Editing a minibinder against a Nitrospira MazF family protein

The target was a MazF family transcriptional regulator from unclassified Nitrospira.

Target sequence: MFQPCEVVLLPFPFSDLSSTKRRPALILRSLETYGDIVALAVTSRSGHPAGVPLESVDFELGSLPKLSWVRCDQLHTFDQSLILGRIGKLTPEAYRRVLKAVCSGLGCVGGS

Starting binder sequence: MKKKKRYLIVIFIYGENGKRLSGEEALKEVKKFFKKKKSKEDKRKRAIDVLKEVIKFLKELGVKGSIKVKIFEIN

In silico complex, binder last:
């Protein structure tokens, strides 16, 4: 149903776990067995060490209302039924840039 | 109206200073969480299967950092 590169709206838990807040999220993979998605949170806060900026040119479809950043150091899995709506879709180039950041920022082998 | 209990698995990936990605430790955390909740076997199985797929995905990307799993109940 939902594909990699899509940006969707999801209910993320607050750090205090008392409630959820709707946030954009970038889908990295739709899992095959149950259709759960693997996603990264998108935030309008700058300065996150693992943040990858998203600009209007990075969207193949749709857009975000504010300059935003993909947090690449924390993966979430969600039941697809939790998706509240579609926001847009990244270009393949922007998606690959995010994947590289997930790898390089989090301990992937950078050289051999 | 009865709350629908849904779970998400949040995987925190940290740089590895001398420790490889440990899928076994993550799977143990998922098993412990659902055992304490006395969850039905199908929910525990789903969470384990989902985590295995995520670990496979991380290996495809070349991620070698340590992972820590947190599980949240969402309604």
């Amino acid at each position: 149903m939902f594909q990699p590169c899509e940006v969707v709206l999801l209910p993320f838990p607050f750090s205090d776990l008392s409630s959820t807040k709707r946030r954009p999220a970038l889908i990295l993979r739709s899992l095959e067995t149950y259709g759960d998605i693997v996603a990264l949170a998108v935030t309008s806060r700058s300065g996150h060490p693992a943040g990858v900026p998203l600009e209007s040119v990075d969207f193949e479809l749709g857009s975000l209302p504010k300059l935003s950043w993909v947090r690449c150091d924390q993966l979430h899995t969600f039941d697809q039924s939790l998706i509240l709506g579609r926001i847009g879709k990244l270009t393949p180039e922007a998606y690959r840039r995010v994947l590289k950041a997930v790898c390089s920022g989090l301990g992937c082998v950078g050289g051999s | 109206m009865k709350k629908k209990k849904r779970y998400l698995i949040v995987i925190f990936i940290y740089g590895e200073n001398g420790k490889r990605l440990s899928g076994e430790e993550a799977l143990k955390e998922v098993k412990k969480f659902f055992k304490k909740k006395k969850s039905k076997e199908d929910k525990r199985k789903r969470a384990i299967d989902v985590l295995k797929e995520v670990i496979k995905f991380l290996k495809e990307l070349g991620v070698k950092g340590s992972i820590k799993v947190k599980i949240f109940e969402i309604n």

Nothing here was measured at the bench; every structure and outcome is a computed prediction.

The first mutant changed binder phenylalanine 12 to leucine and valine 50 to aspartate, and it ranked about level with the starting design, which remained the parent sequence. On the binder's first strand, Leu12 kept the contact with target Gln74 and added His76. On its second helix, Val50 had rested against target Asp36 and Thr77, whereas Asp50 met Leu31 and brought its negative charge close to Asp36. Like charges usually repel, but no net penalty showed for this pair of edits.

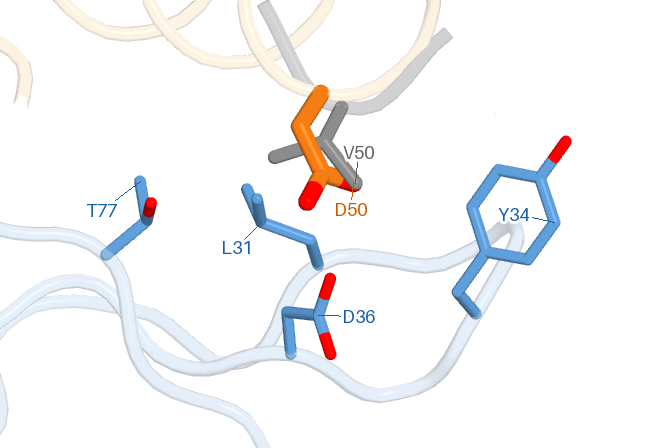
Binder valine 50 (gray) to aspartate (orange), with target Leu31, Tyr34, Asp36 and Thr77 in blue. Here and below, any dashes link polar atoms that lie close in one sampled model; the text follows the consensus of the predictions, so the two can differ.

Changing glutamate 60 to glutamine and glycine 62 to serine made little difference to the ranking, and neither edit was kept. Binder Glu60, in the second helix, had formed a salt bridge with target Arg29, which the neutral glutamine only grazed. Binder loop position 62 stayed at the fringe of target Cys108 and Val109. The salt bridge therefore seemed dispensable, unless the serine offset its loss.

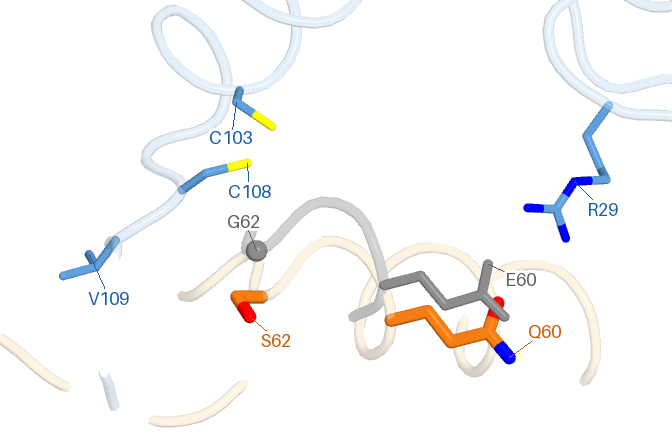
Glycine 62 to serine and glutamate 60 to glutamine, with target Arg29, Cys103, Cys108 and Val109.

With isoleucine 13 to leucine and asparagine 17 to proline, the design ranked better and became the parent sequence. Binder Leu13 preserved the backbone hydrogen bond to target Asp73, and its side chain lay against Asp73 and Leu75 where isoleucine had met Leu75 and Leu106. Nearby, binder Ile11 gained contact with target Leu75. In the loop, Asn17 had lacked a steady partner and Pro17 just brushed target Val109. A better seated strand or a stiffer loop could explain the gain, but the edits were not tested apart.

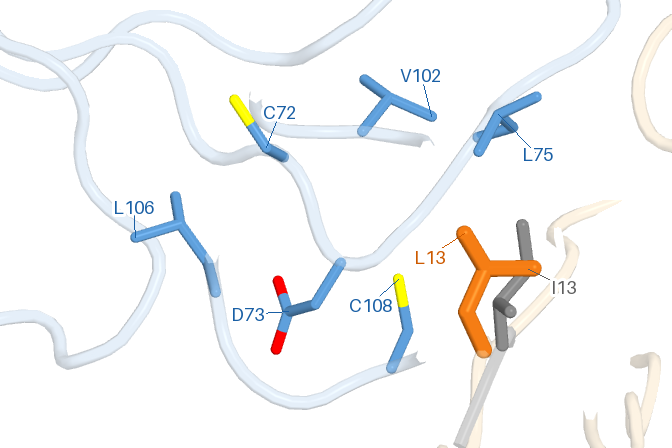
Isoleucine 13 to leucine, with target residues including Asp73, Leu75, Val102 and Leu106.

Leucine 61 to isoleucine, on its own, left the ranking essentially unchanged and was not adopted. Binder Leu61, late in the second helix, had leaned on target Leu99. Isoleucine, which branches closer to the backbone, made only glancing contact with target Leu99, Val102, Cys103 and Cys108. A close fit to Leu99 apparently mattered little in this background.

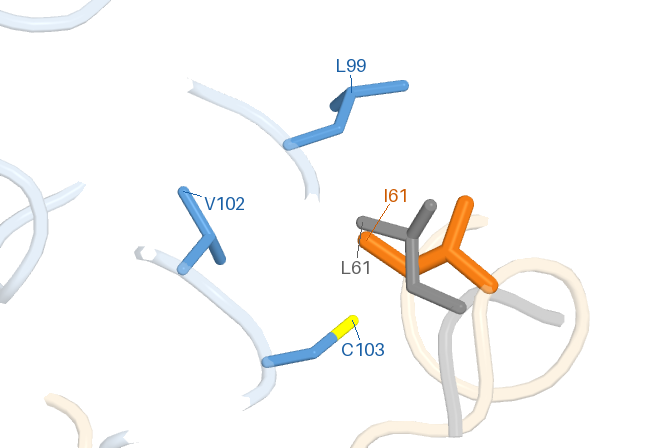
Leucine 61 to isoleucine, beside target Leu99, Val102 and Cys103.

Combining leucine 8 to methionine with leucine 61 to isoleucine gave a mutant that ranked worse than the parent sequence. On the first strand, Met8 touched the same target residues as leucine had, Pro13, His76 and Phe78, while Ile61 again sat loosely. Binder Leu13 picked up target Val102, but binder Ile11, Phe72 and Ile74 lost their respective contacts with target Leu75, Pro13 and Leu82. Those scattered hydrophobic losses may account for the drop, though they could not be assigned to either edit.

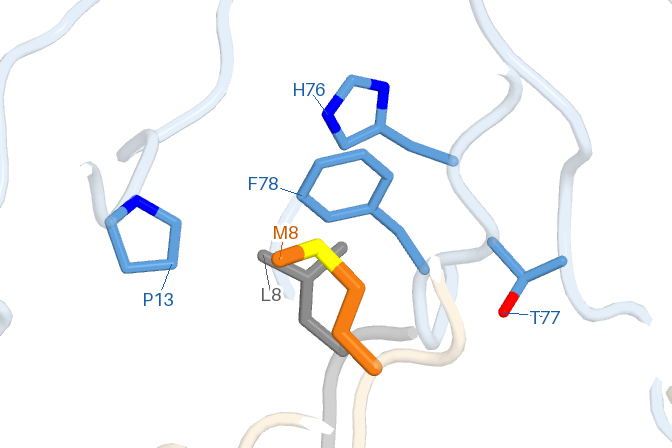
Leucine 8 to methionine, with target Pro13, His76, Thr77 and Phe78.

The next mutant carried isoleucine 11 to tyrosine and phenylalanine 12 to asparagine, and it ranked worse. Binder Tyr11 retained both the backbone hydrogen bond and the side-chain contact with target Leu75 and also reached Thr77, while Asn12 still lay against target Gln74. Other contacts appeared along the strand, although binder Arg6 lost a hydrogen bond to target Ser81. The contacts offered no clear explanation; more polar side chains may simply have suited this stretch less well.

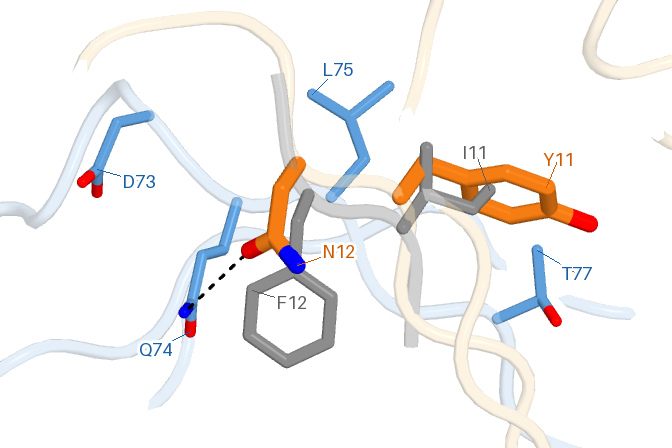
Isoleucine 11 to tyrosine and phenylalanine 12 to asparagine, with target Asp73, Gln74, Leu75 and Thr77.

At the same positions, isoleucine 11 to glycine with phenylalanine 12 to tryptophan also ranked worse. Binder Gly11 kept the backbone pairing with target Leu75 but had no side chain to lay against it. Trp12 contacted Leu75 in place of Gln74, and binder Phe57 gained target Val38. Glycine is a poor strand former and leaves a gap where isoleucine stood, which is a plausible cause, although the bulky tryptophan may have contributed.

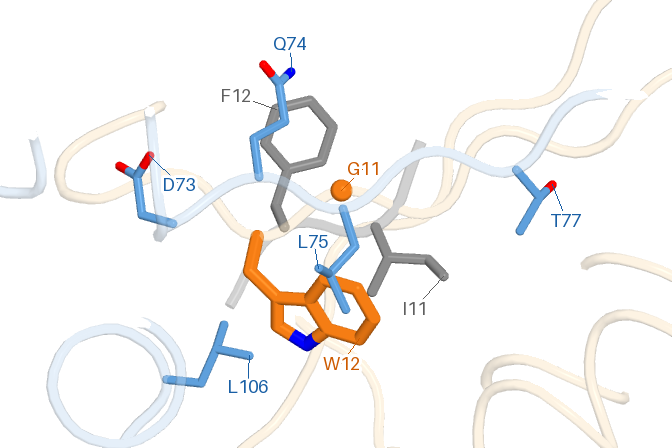
Phenylalanine 12 to tryptophan and isoleucine 11 to glycine, with target Asp73, Gln74, Leu75, Thr77 and Leu106.

Leucine 8 to methionine together with valine 63 to phenylalanine ranked better, and both edits entered the parent sequence. Binder Met8 again covered target Pro13, His76 and Phe78, a patch of rings that a flexible nonpolar chain can adapt to. In the loop after the second helix, Phe63 met target Cys108, whereas valine had met Cys103. Binder Ile9 and Val54 settled against target Thr77, though Ile9 gave up a hydrogen bond to it, and binder Arg6 bonded to the backbone of target Ser81. Since Met8 had also appeared in a mutant that ranked worse, its companion edit probably mattered, but Phe63 was never tested alone.

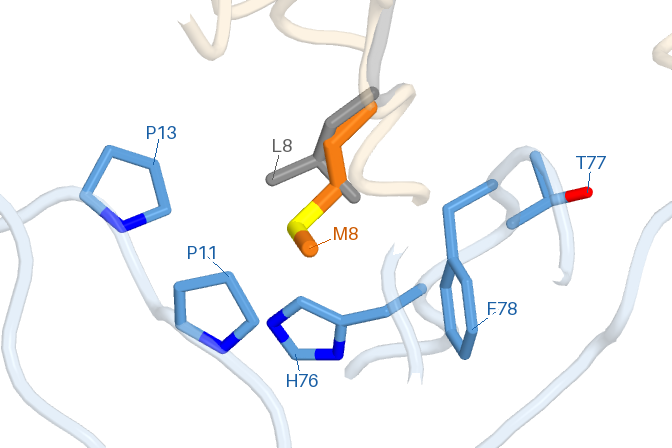
Leucine 8 to methionine, with target Pro11, Pro13, His76, Thr77 and Phe78.

The single edit leucine 58 to methionine ranked worse than this new parent sequence. Either side chain reached target Leu75 from the binder's second helix. With methionine, however, binder Ile11 lost its side-chain contact with Leu75, as did Ile9 with target Thr77 and Phe63 with target Cys108. New contacts from binder Tyr14 to target Ala50, Asp73 and Gly105 evidently did not compensate. The longer side chain may have disturbed how helix and strand fitted together around Leu75.

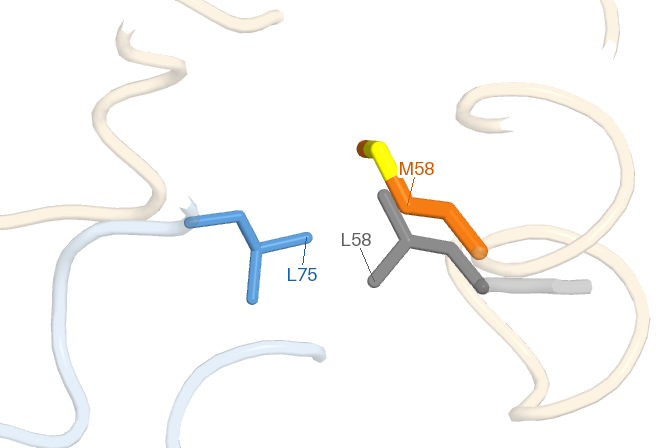
Leucine 58 to methionine, next to target Leu75.

Arginine 46 to lysine, paired with leucine 61 to isoleucine, produced a worse ranking. Binder Lys46, in the second helix, preserved arginine's salt bridges to target Asp36 and Asp79 and its contact with Tyr34, adding a hydrogen bond to that tyrosine's backbone. Ile61 sat more firmly against target Val102 and Cys103 than leucine had. Meanwhile, hydrogen bonds disappeared between binder Asp49 and target Tyr34, binder Glu53 and target Thr33, and binder Arg6 and target Ser81. Keeping the charge may not have been enough to keep the surrounding polar network, though the lysine's effect was not isolated.

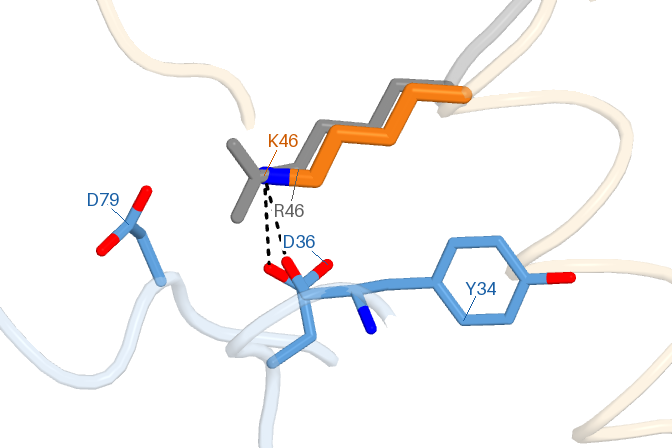
Arginine 46 to lysine, with target Tyr34, Asp36 and Asp79.

Valine 50 to asparagine ranked on a par with the parent sequence, which stayed as it was. Binder Asn50 traded valine's contact with target Thr77 for one with Leu31, and it hydrogen bonded to Asp36, which valine had merely touched. Binder Leu61 also regained target Leu99. The new bond may have only repaid the cost of taking an amide out of water.

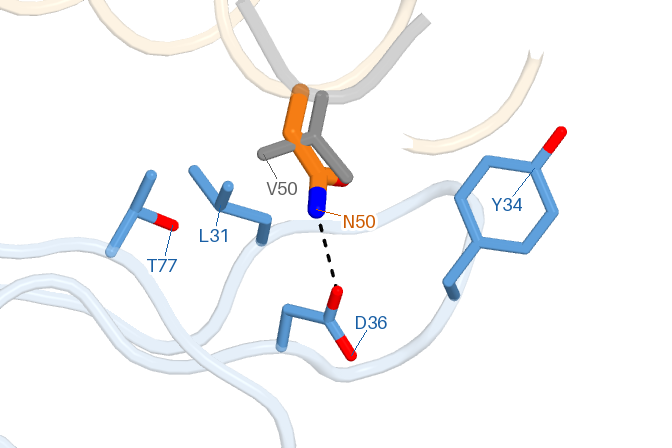
Valine 50 to asparagine, with target Leu31, Tyr34, Asp36 and Thr77.

When the only edit was aspartate 49 to glycine, the mutant ranked far worse. Binder Asp49 had both hydrogen bonded to target Tyr34 and rested against it, and glycine left almost nothing of that interaction. Farther away, binder Ile9 and Val54 lost side-chain contact with target Thr77. The likely cause was the lost hold on this target loop, perhaps compounded by placing a flexible glycine within the binder's second helix.

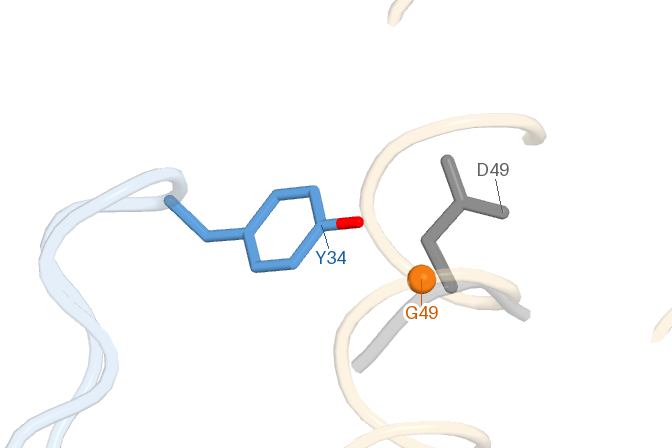
Aspartate 49 to glycine, beside target Tyr34.

A mutant with leucine 13 to lysine and lysine 45 to asparagine ranked worse. Binder Lys13 contacted target Leu106 and lost both the backbone hydrogen bond and the side-chain contact with Asp73, while neighbouring Phe12 came away from target Gln74. In the helix, binder Lys45 had only skimmed target Tyr34, and asparagine had no stable partner. Fraying at the end of the paired strand seemed the likelier cause, with a charged residue poorly suited to the nearby target leucines.

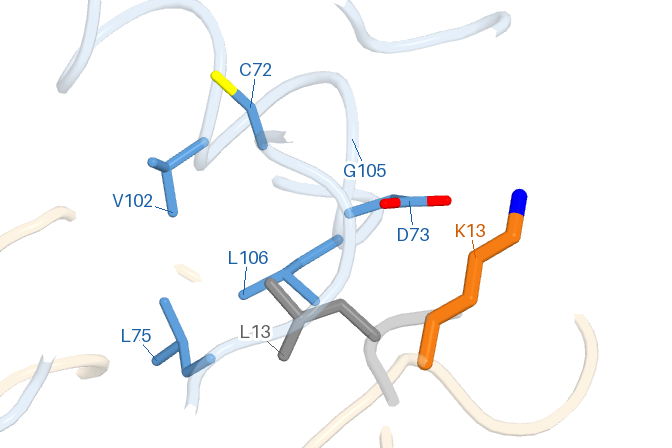
Leucine 13 to lysine, with target residues including Asp73, Leu75, Val102 and Leu106.

Aspartate 49 to alanine plus valine 50 to asparagine ranked far worse. Binder Ala49 touched target Thr33 and Tyr34 but could not supply aspartate's hydrogen bond to the tyrosine, and Asn50 again bonded to target Asp36. The asparagine alone had been neutral in this parent sequence, which pointed to position 49. Because alanine favors helices, the missing hydrogen bond explained the glycine and alanine results together better than helix flexibility did.

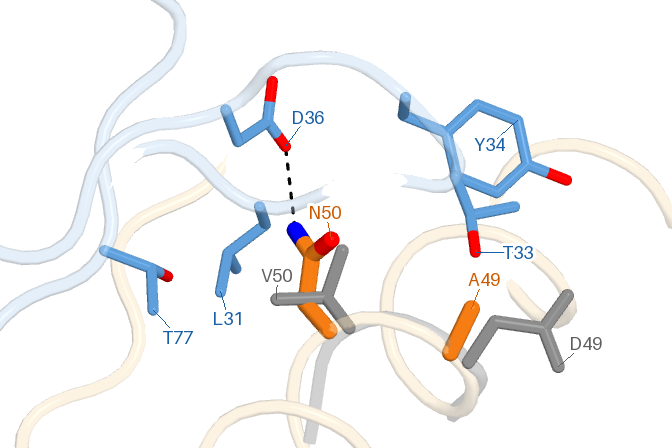
Valine 50 to asparagine and aspartate 49 to alanine, with target Leu31, Thr33, Tyr34, Asp36 and Thr77.

Valine 10 to threonine ranked better and was carried into the parent sequence. Binder Val10, in the first strand, had simply lain against target His76. Threonine kept that contact, hydrogen bonded to the histidine and reached Gln74 as well. Binder Ile9 recovered a hydrogen bond to target Thr77, and on the second strand Phe72 and Ile74 gained target Leu17 and Phe78, respectively. Threonine has nearly the same strand-friendly shape as valine, so it probably offered a hydroxyl to a polar neighbour without upsetting the fit.

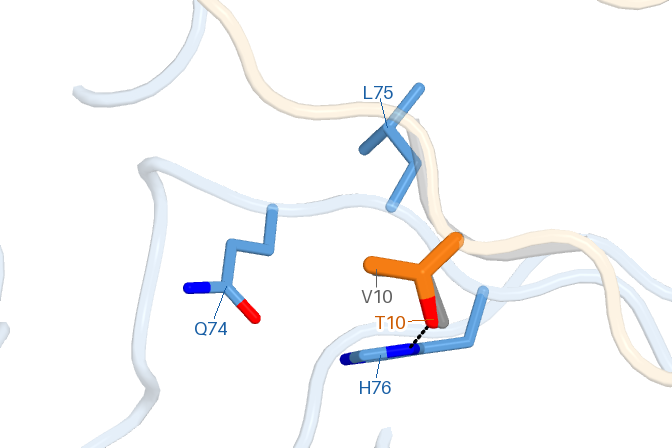
Valine 10 to threonine, with target Gln74, Leu75 and His76.

In the background containing Thr10, valine 50 to asparagine ranked worse. Locally it behaved as before, leaving target Thr77 for Leu31 and bonding to Asp36. Elsewhere, alongside some gains, binder Ile9 lost a hydrogen bond to target Thr77, and binder Arg6 and Leu61 lost contact with target Asp79 and Cys103, respectively. The local contacts did not explain why a previously neutral edit now carried a cost, so the difference may have come from these wider shifts.

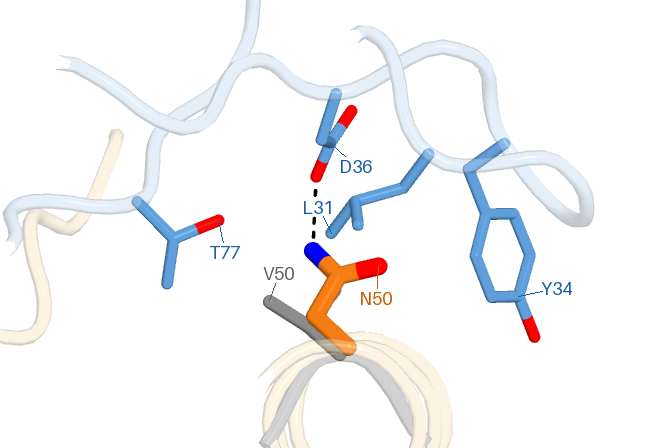
Valine 50 to asparagine, among target Leu31, Tyr34, Asp36 and Thr77.

Changing lysine 4 to glutamate and glycine 15 to lysine led to a worse ranking. Binder loop position 4 had no lasting contact with the target in either form. On the first strand, Gly15 had lightly touched target Leu106 and Gly107, and Lys15 made fuller contact with Leu106. These contacts did not account for the decline, which might instead have reflected a backbone preference for glycine or the redistributed charges.

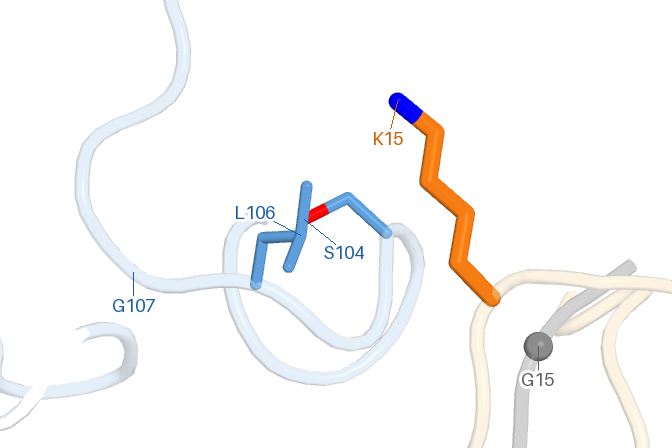
Glycine 15 to lysine, with target Ser104, Leu106 and Gly107.

Shortening isoleucine 11 to valine made the design rank worse. Binder Val11 retained the backbone hydrogen bond to target Leu75 but lost the side-chain contact, and binder Ile9 no longer rested against target Thr77. The residues differ by just one carbon, which suggested that isoleucine's extra reach toward Leu75 mattered, consistent with the earlier glycine mutant.

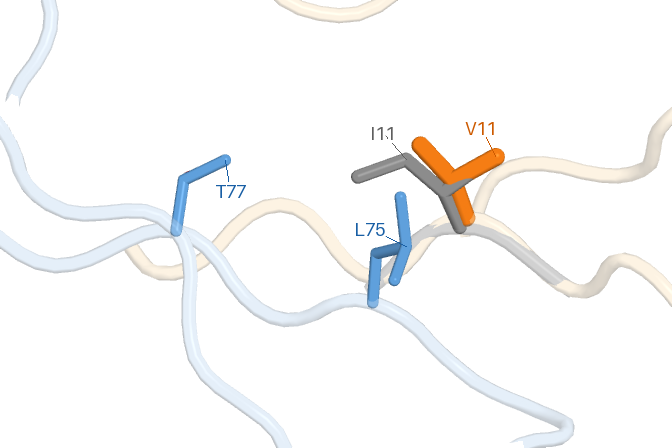
Isoleucine 11 to valine, with target Leu75 and Thr77.

The best design overall was the one obtained with valine 10 to threonine, which also carried leucine 8 to methionine, isoleucine 13 to leucine, asparagine 17 to proline and valine 63 to phenylalanine. It ranked far better than the starting design, and its interface was predicted with confidence.

Final binder sequence: MKKKKRYMITIFLYGEPGKRLSGEEALKEVKKFFKKKKSKEDKRKRAIDVLKEVIKFLKELGFKGSIKVKIFEIN

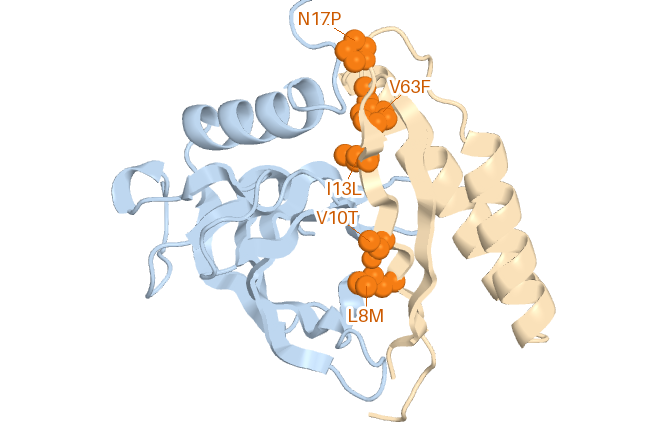
The whole final complex, with the target in pale blue, the binder in pale orange and the side chains that differ from the start as orange spheres.

Against this target, the predictions favored a binder strand that paired its backbone at positions 9, 11 and 13 with target Thr77, Leu75 and Asp73. Along that strand they preferred threonine at 10 to hydrogen bond with target His76, isoleucine at 11 to reach Leu75, and a nonpolar residue such as leucine at 13. Hydrophobic side chains at binder positions 8, 72 and 74 covered the patch around target Pro13 and Phe78. Leucine was preferred to methionine at binder position 58, and the best design placed Phe63 against target Cys108.

On the second helix, the strongest predicted preference was for binder Asp49 and its hydrogen bond to target Tyr34. It was flanked by binder Arg46, bridging to target Asp36 and Asp79, and binder Glu53, bonding to target Glu32 and Thr33. The salt bridge from binder Glu60 appeared less important. The predictions argued above all against trimming position 49 to glycine or alanine. They also disfavored designs with a smaller residue or tyrosine at 11 or with lysine at 13, and they gave no reward for replacing Val50 with a polar residue, even one that added a hydrogen bond.